# Designing a nanobody against ribonuclease P protein

The target is the ribonuclease P protein component from Clostridia.

Target sequence: MKNTVPLKKNSEFLRLYKKGKFFAGKNIVLYVMKNDLGINRLGITVGKKFGKSVKRNRMKRLIRENYRLYEEFVKKGYDLVFVARNTEQMPDFKDVKKEMKFLMKKLDIFEQEKYEQEKQSCLEDG

Starting nanobody, numbered sequentially along the chain: QVQLQESGGGLVQAGGSLRVSCAASGRITSDYLMAWFRQAPGKEREFLAAMSWSGRTQYGDSVRGRFTISRDYAKNSVDLQLDGLRPEDTAVYYCAADDSRYFLVYEEDYDYWGQGTQVTVSS

A model of the two together, with the target as the first chain:
Amino acid sequence: MKNTVPLKKNSEFLRLYKKGKFFAGKNIVLYVMKNDLGINRLGITVGKKFGKSVKRNRMKRLIRENYRLYEEFVKKGYDLVFVARNTEQMPDFKDVKKEMKFLMKKLDIFEQEKYEQEKQSCLEDG
Amino acid sequence: QVQLQESGGGLVQAGGSLRVSCAASGRITSDYLMAWFRQAPGKEREFLAAMSWSGRTQYGDSVRGRFTISRDYAKNSVDLQLDGLRPEDTAVYYCAADDSRYFLVYEEDYDYWGQGTQVTVSS
């Protein structure tokens, strides 16, 4: 990741839960709050009921990998926490990808026009 | 040990109001995420509102603007004020709690539940 560092301190997570804008999707809740750092900070919380450590680590990886693919289209200067909730079926990579984009758009931190322009540019080069 | 008891249900005419209360043991109303759900016959439990440990609130889309969640420190309760009631609001109203610091909106996310209070709205 080039423009994002980890959100590490528990107090920073609690600040987002207390004051951040948020939206709840099917598998993921996203919290965001503007910072003054010029970069993004990313936190991932897996709900206590999500399952055992293999499932929890896989979900964290799915969110982190999808965030990496979207990073250049995420507005800068935000703290973000993705909270994964327990579901009977583990979402796959594409499910997480679609939901994360939806949530980021809903919270007005996704640069959709830049994303579409980059997709069109790749197709034209092919 | 978390114990939740709902009260305040009853029969009310359409357009009327009710307040349902969730009394909790100990300091649960200030330390836990508290939520209200409802279940109409033959339907799944529906999220209505939640109040976080820090006093933030979240509302379900179907009840936004009509229902208000609040904390009553004197009664150690979390209340749901139900305004503008319609026959389709007829349901058992459930209080739920979880020790989470973030919002939860699905019934399976909550560890603790009351037994429910019936709200019936006549036309």

All structures and binding outcomes here are predictions from modeled complexes, not measurements.

## 1. Phe103→Tyr/Asp111→Glu

Both substitutions lie in the binder's CDR3 loop. Phe103 rests against target Phe22 and forms a backbone hydrogen bond to Tyr31, while Asp111 makes salt bridges with target Lys48 and Lys49.

The mutant is predicted to bind worse, so the starting design remains the current lead. The model cannot place it reliably. An added hydroxyl or a longer acidic side chain may disturb the fit, but their effects cannot be separated.

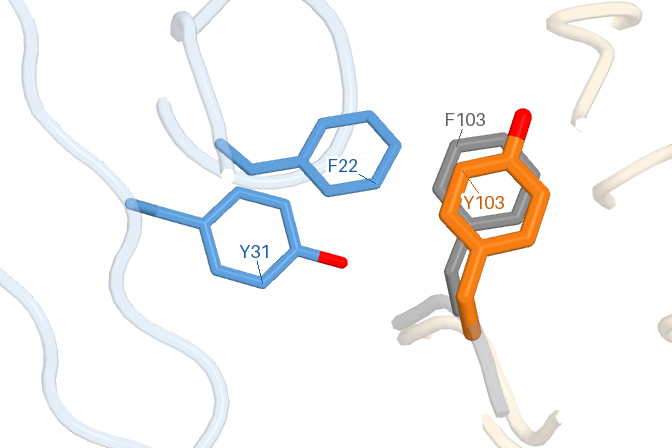
Phe103→Tyr beside target Phe22 and Tyr31, with the old side chain gray, the new one orange and target residues blue. Dashes in these pictures mark polar contacts in a single prediction; the discussion ignores those that don't recur across predictions.

## 2. Asp99→Asn/Val105→Phe

In CDR3, Asp99 forms a salt bridge with target Lys48, and Val105 touches target Ala24.

This mutant ranks higher and becomes the current lead. Asn99 has no stable target contact, while Phe105 lies against target Val29 and Arg85. Binder Tyr106 trades target Arg85 for Asn86 and Thr87, binder Asp98 switches from Lys48 to Lys49, and binder Phe103 loses its backbone hydrogen bond. The larger ring plausibly improves packing, though either substitution could contribute.

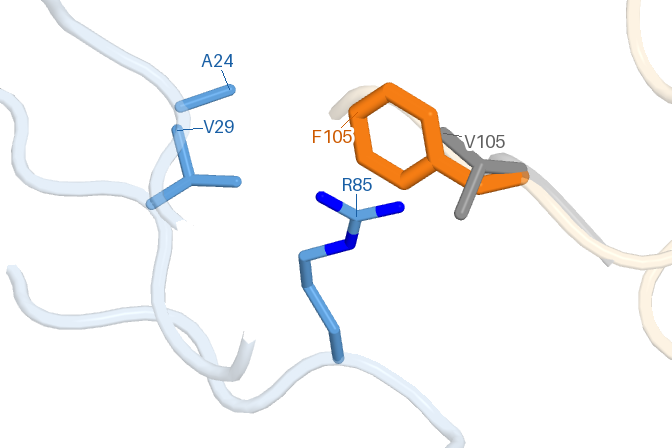
Val105→Phe near target Ala24, Val29 and Arg85, with the old binder overlaid on the new pose.

## 3. Arg56→Ser/Thr57→Leu

In CDR2, Arg56 hydrogen-bonds to the target backbone at Tyr17, Lys18 and Gly20 and leans on Phe22. Its neighbor Thr57 only grazes that ring.

Predicted binding is worse than for the current lead. Ser56 still meets target Phe22 but loses the hydrogen bonds, and Leu57 adds no contact. Serine is probably too short to replace arginine as a donor to this stretch of backbone.

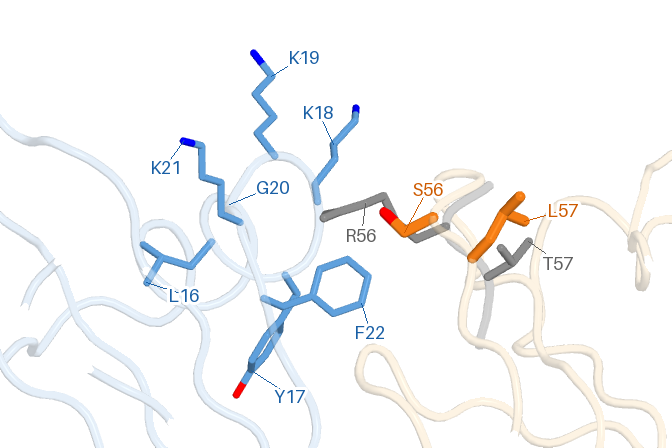
Arg56→Ser/Thr57→Leu beside the target segment from Leu16 to Phe22.

## 4. Phe105→Asp

An acid replaces the CDR3 ring that covers target Val29 and Arg85.

The result is a poorer predicted binder, and Phe105 stays. Asp105 gains a salt bridge with target Arg85 but loses Val29. Pairing charges carries a cost in shed water, and here it apparently offers less than broad nonpolar contact.

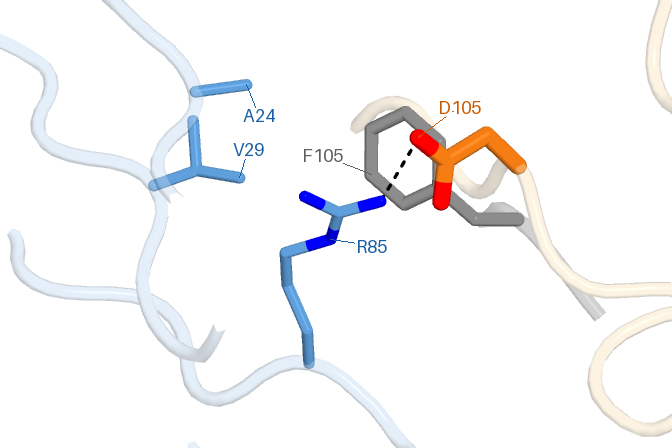
Phe105→Asp with target Ala24, Val29 and Arg85.

## 5. Ser54→Ala/Tyr102→Asp

Ser54 in CDR2 touches target Lys18. Tyr102 in CDR3 nestles among target Tyr17, Thr45 and Val83.

The mutant ranks far lower than the current lead and has no dependable modeled pose. A short, charged side chain in tyrosine's largely nonpolar surroundings is the likelier cause, although this pair alone cannot establish that.

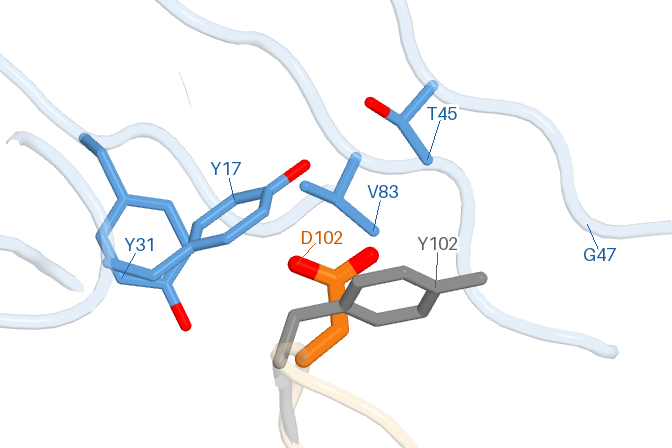
Tyr102→Asp overlaid on the earlier pose, among target Tyr17, Tyr31, Thr45 and Val83.

## 6. Arg101→Pro/Phe105→Val

Within CDR3, Arg101 contacts target Leu14. Phe105, which here reverts to valine, contacts target Val29 and Arg85.

This combination is predicted to bind far worse than the current lead. Its placement is uncertain, so new contacts cannot be read. Proline may constrain the loop, and valine offers less packing surface than phenylalanine.

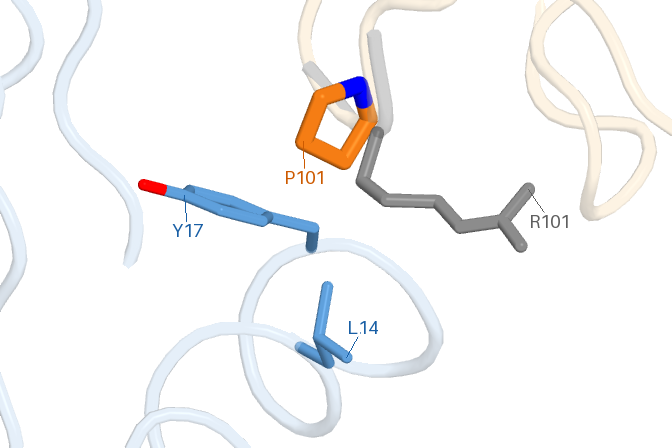
Arg101→Pro beside target Leu14 and Tyr17.

## 7. Tyr102→Val/Asp111→Trp

Tyr102 sits against target Tyr17, Thr45 and Val83. Farther along CDR3, Asp111 pairs with target Lys49.

The mutant is a much poorer predicted binder than the current lead, with no reliable pose. Valine lacks tyrosine's reach, and tryptophan cannot form a salt bridge. Either loss could account for the drop.

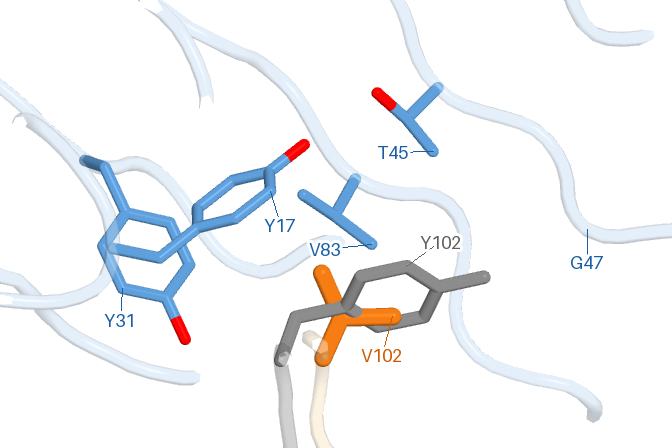
Tyr102→Val among target Tyr17, Tyr31, Thr45 and Val83.

## 8. Tyr102→Ser

This time binder Tyr102 changes alone, giving up the ring that meets target Tyr17, Thr45 and Val83.

It ranks far below the current lead, and the model finds no convincing placement. Serine retains a hydroxyl, so the large aromatic ring is probably what matters. That reading also fits the mutants carrying aspartate or valine here.

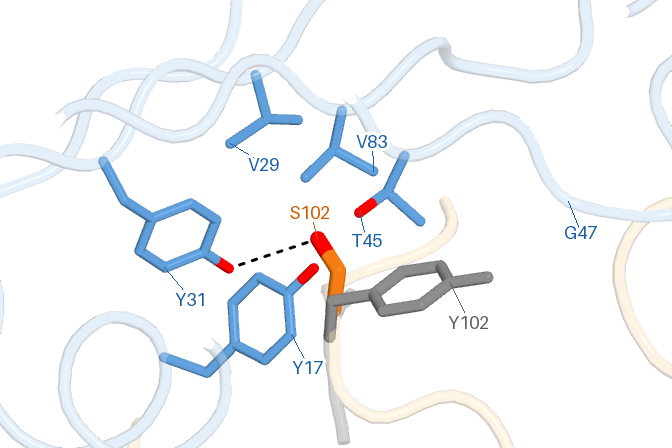
Tyr102→Ser with target Tyr17, Val29, Tyr31, Thr45 and Val83.

## 9. Ser54→Ala/Phe103→Trp

Ser54 in CDR2 contacts target Lys18, and Phe103 in CDR3 contacts target Phe22.

The mutant ranks about the same, and neither substitution is kept. Ala54 still touches target Lys18. Trp103 retains target Phe22 and adds packing and a backbone hydrogen bond with Tyr31, without a net predicted gain. Both substitutions seem tolerated, which points further toward Asp102 as the problem in mutant 5.

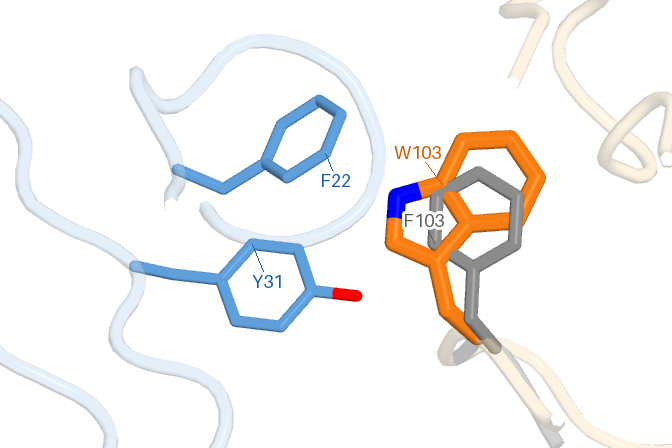
Phe103→Trp beside target Phe22 and Tyr31.

## 10. Glu108→Val

Glu108 in CDR3 pairs with target Arg85 in the starting design, but in the current lead it only brushes Lys49 and Asn86.

With valine, the nanobody is predicted to bind better, and it becomes the current lead. Val108 makes the same marginal contacts, so these do not explain the gain. An effect on loop shape is one possibility.

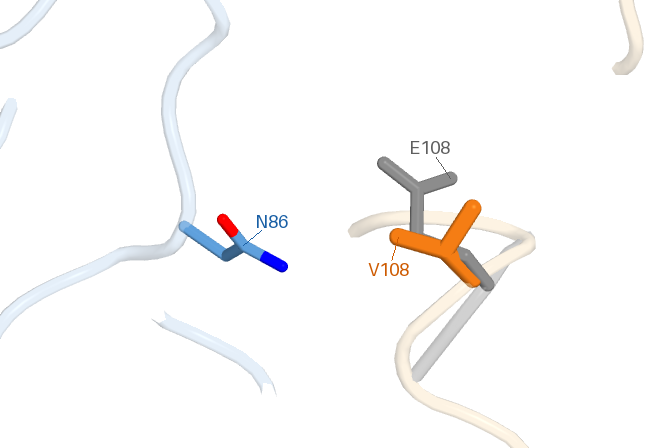
Glu108→Val near target Asn86.

## 11. Arg101→Pro/Val108→Glu

Binder Arg101 now lies against target Leu14 and Tyr17. Val108, at the fringe of target Lys49 and Asn86, reverts to glutamate.

The pair ranks lower and is dropped. Both positions keep their contacts, and undoing the previous gain may be explanation enough. This mutant differs from mutant 6 only in having Phe105 instead of valine, so its milder setback supports the ring's value.

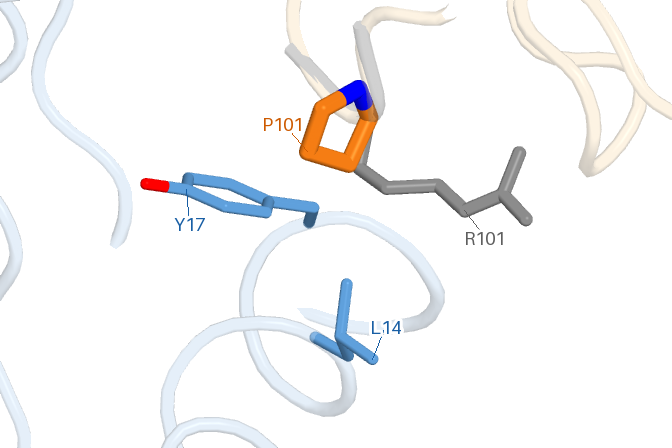
Arg101→Pro with target Leu14 and Tyr17.

## 12. Tyr110→Glu

Tyr110 in CDR3 makes only glancing contact with target Lys49.

Glutamate gives a far poorer predicted binder than the current lead, with no trustworthy pose despite the nearby positive charge. So slight a contact cannot explain this. The tyrosine may instead support the conformation of CDR3.

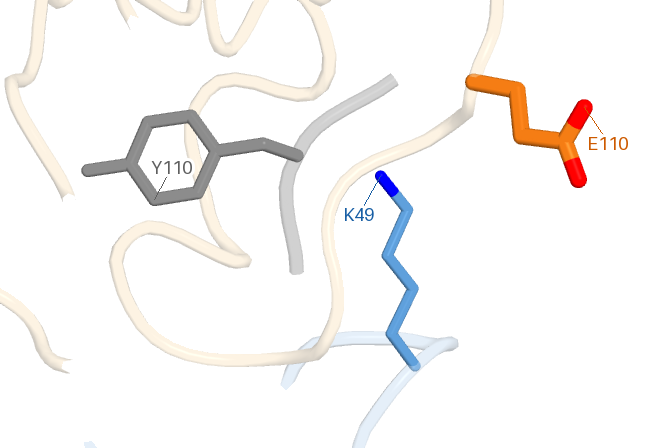
Tyr110→Glu overlaid on the earlier pose, near target Lys49.

## 13. Phe105→Gly

This substitution removes the CDR3 side chain lying across target Val29 and Arg85.

The mutant is predicted to bind far worse than the current lead. Gly105 scarcely reaches target Arg85, and binder Tyr106 and Asp109 both lose their contacts with target Asn86. Lost packing and added flexibility probably unsettle the neighboring part of the loop.

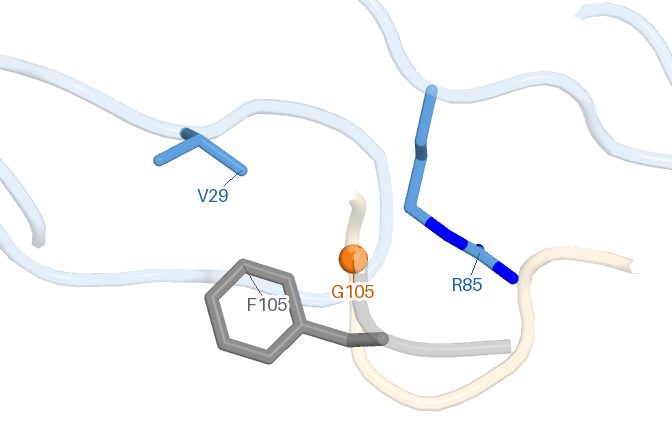
Phe105→Gly near target Val29 and Arg85, with the old binder overlaid on the new pose.

## 14. Ser54→Gln/Asp109→His

Ser54 in CDR2 touches target Lys18. Asp109 in CDR3 makes a backbone hydrogen bond to target Lys49 and also hydrogen-bonds to Asn86.

This mutant ranks much lower than the current lead and cannot be placed with confidence. Histidine may disrupt the hydrogen bonds, or glutamine may crowd target Lys18.

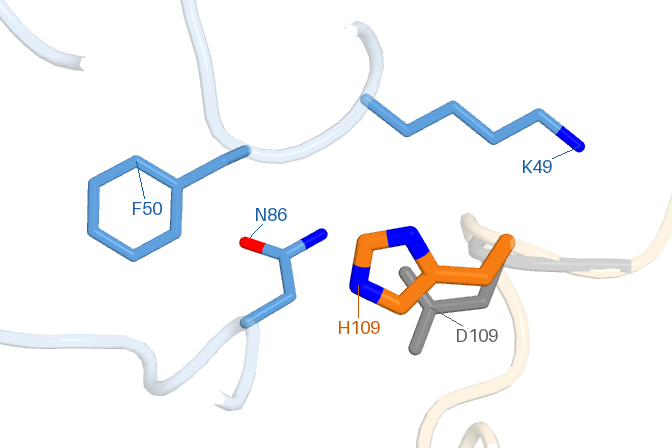
Asp109→His overlaid on the earlier pose, with target Lys49, Phe50 and Asn86.

## 15. Asp98→Gly/Tyr110→Ser

Both CDR3 residues lie near target Lys49: Asp98 forms a salt bridge with it, while Tyr110 just skims it.

Predicted binding is far worse than for the current lead, and no clear pose emerges. Removing the charge could matter, as could loosening the loop. The result fits a supporting role for Tyr110 without isolating it.

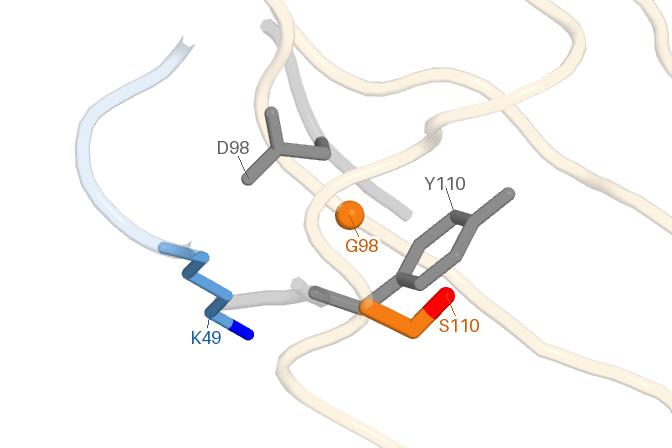
Asp98→Gly/Tyr110→Ser beside target Lys49.

## 16. Gln58→Tyr/Ser100→Ala

Gln58 in CDR2 rests on target Phe22, whereas Ser100 in CDR3 has no consistent target contact.

The mutant ranks far higher and becomes the current lead. Tyr58 covers target Phe22 and Ala24, while Ala100 still has no steady partner. Binder Tyr102 regains target Tyr31, and binder Glu44 no longer sits near the like-charged target Glu88. Broader aromatic packing is a plausible cause, though Ala100 may help by shaping the loop.

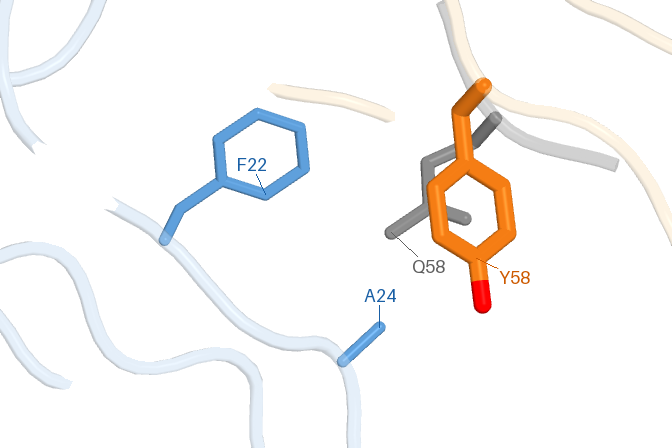
Gln58→Tyr with target Phe22 and Ala24.

## 17. Asp109→His

Binder Asp109, hydrogen-bonded to target Lys49 and Asn86, now changes alone.

It yields a much poorer predicted binder than the current lead, with an uncertain pose. Histidine could therefore explain mutant 14 without any effect from Gln54. A small, negative hydrogen-bond acceptor likely suits this polar, positively charged site better than a bulkier ring.

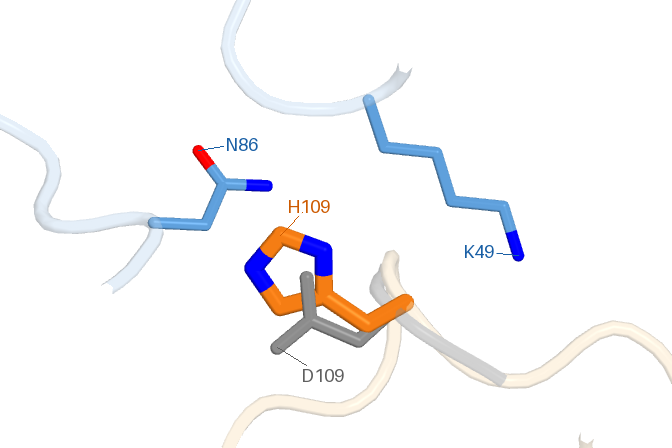
Asp109→His overlaid on the earlier pose, beside target Lys49 and Asn86.

## The final design and what the target favors

Mutant 16 is the best design overall, carrying Gln58→Tyr/Asp99→Asn/Ser100→Ala/Val105→Phe/Glu108→Val. It is predicted to bind far better than the starting nanobody, and its interface is modeled with confidence.

Final sequence: QVQLQESGGGLVQAGGSLRVSCAASGRITSDYLMAWFRQAPGKEREFLAAMSWSGRTYYGDSVRGRFTISRDYAKNSVDLQLDGLRPEDTAVYYCAADNARYFLFYEVDYDYWGQGTQVTVSS

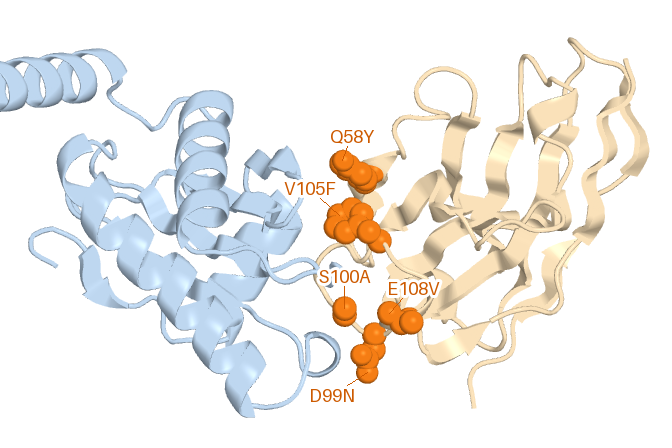
The final complex, with the target pale blue, the binder pale orange and side chains that differ from the start as orange spheres.

The predictions favor aromatic side chains across the target's strands. Binder Tyr102 fits among target Tyr17, Tyr31, Thr45 and Val83, and binder Phe105 covers Val29 and Arg85. Binder Tyr58 and Phe103 share target Phe22, with tryptophan apparently tolerated at 103.

Around these rings, the favored binder residues are polar. Arg56 provides a long hydrogen-bond donor to the target backbone, Asp109 bonds to target Lys49 and Asn86, and Asp98 and Asp111 pair with that same lysine. At binder position 108, valine is preferred to glutamate.

The predictions argue against small or acidic replacements at binder positions 102 and 105, histidine at 109 and, less certainly, shortening Arg56. They also favor keeping Tyr110, which appears to matter although it hardly contacts the target.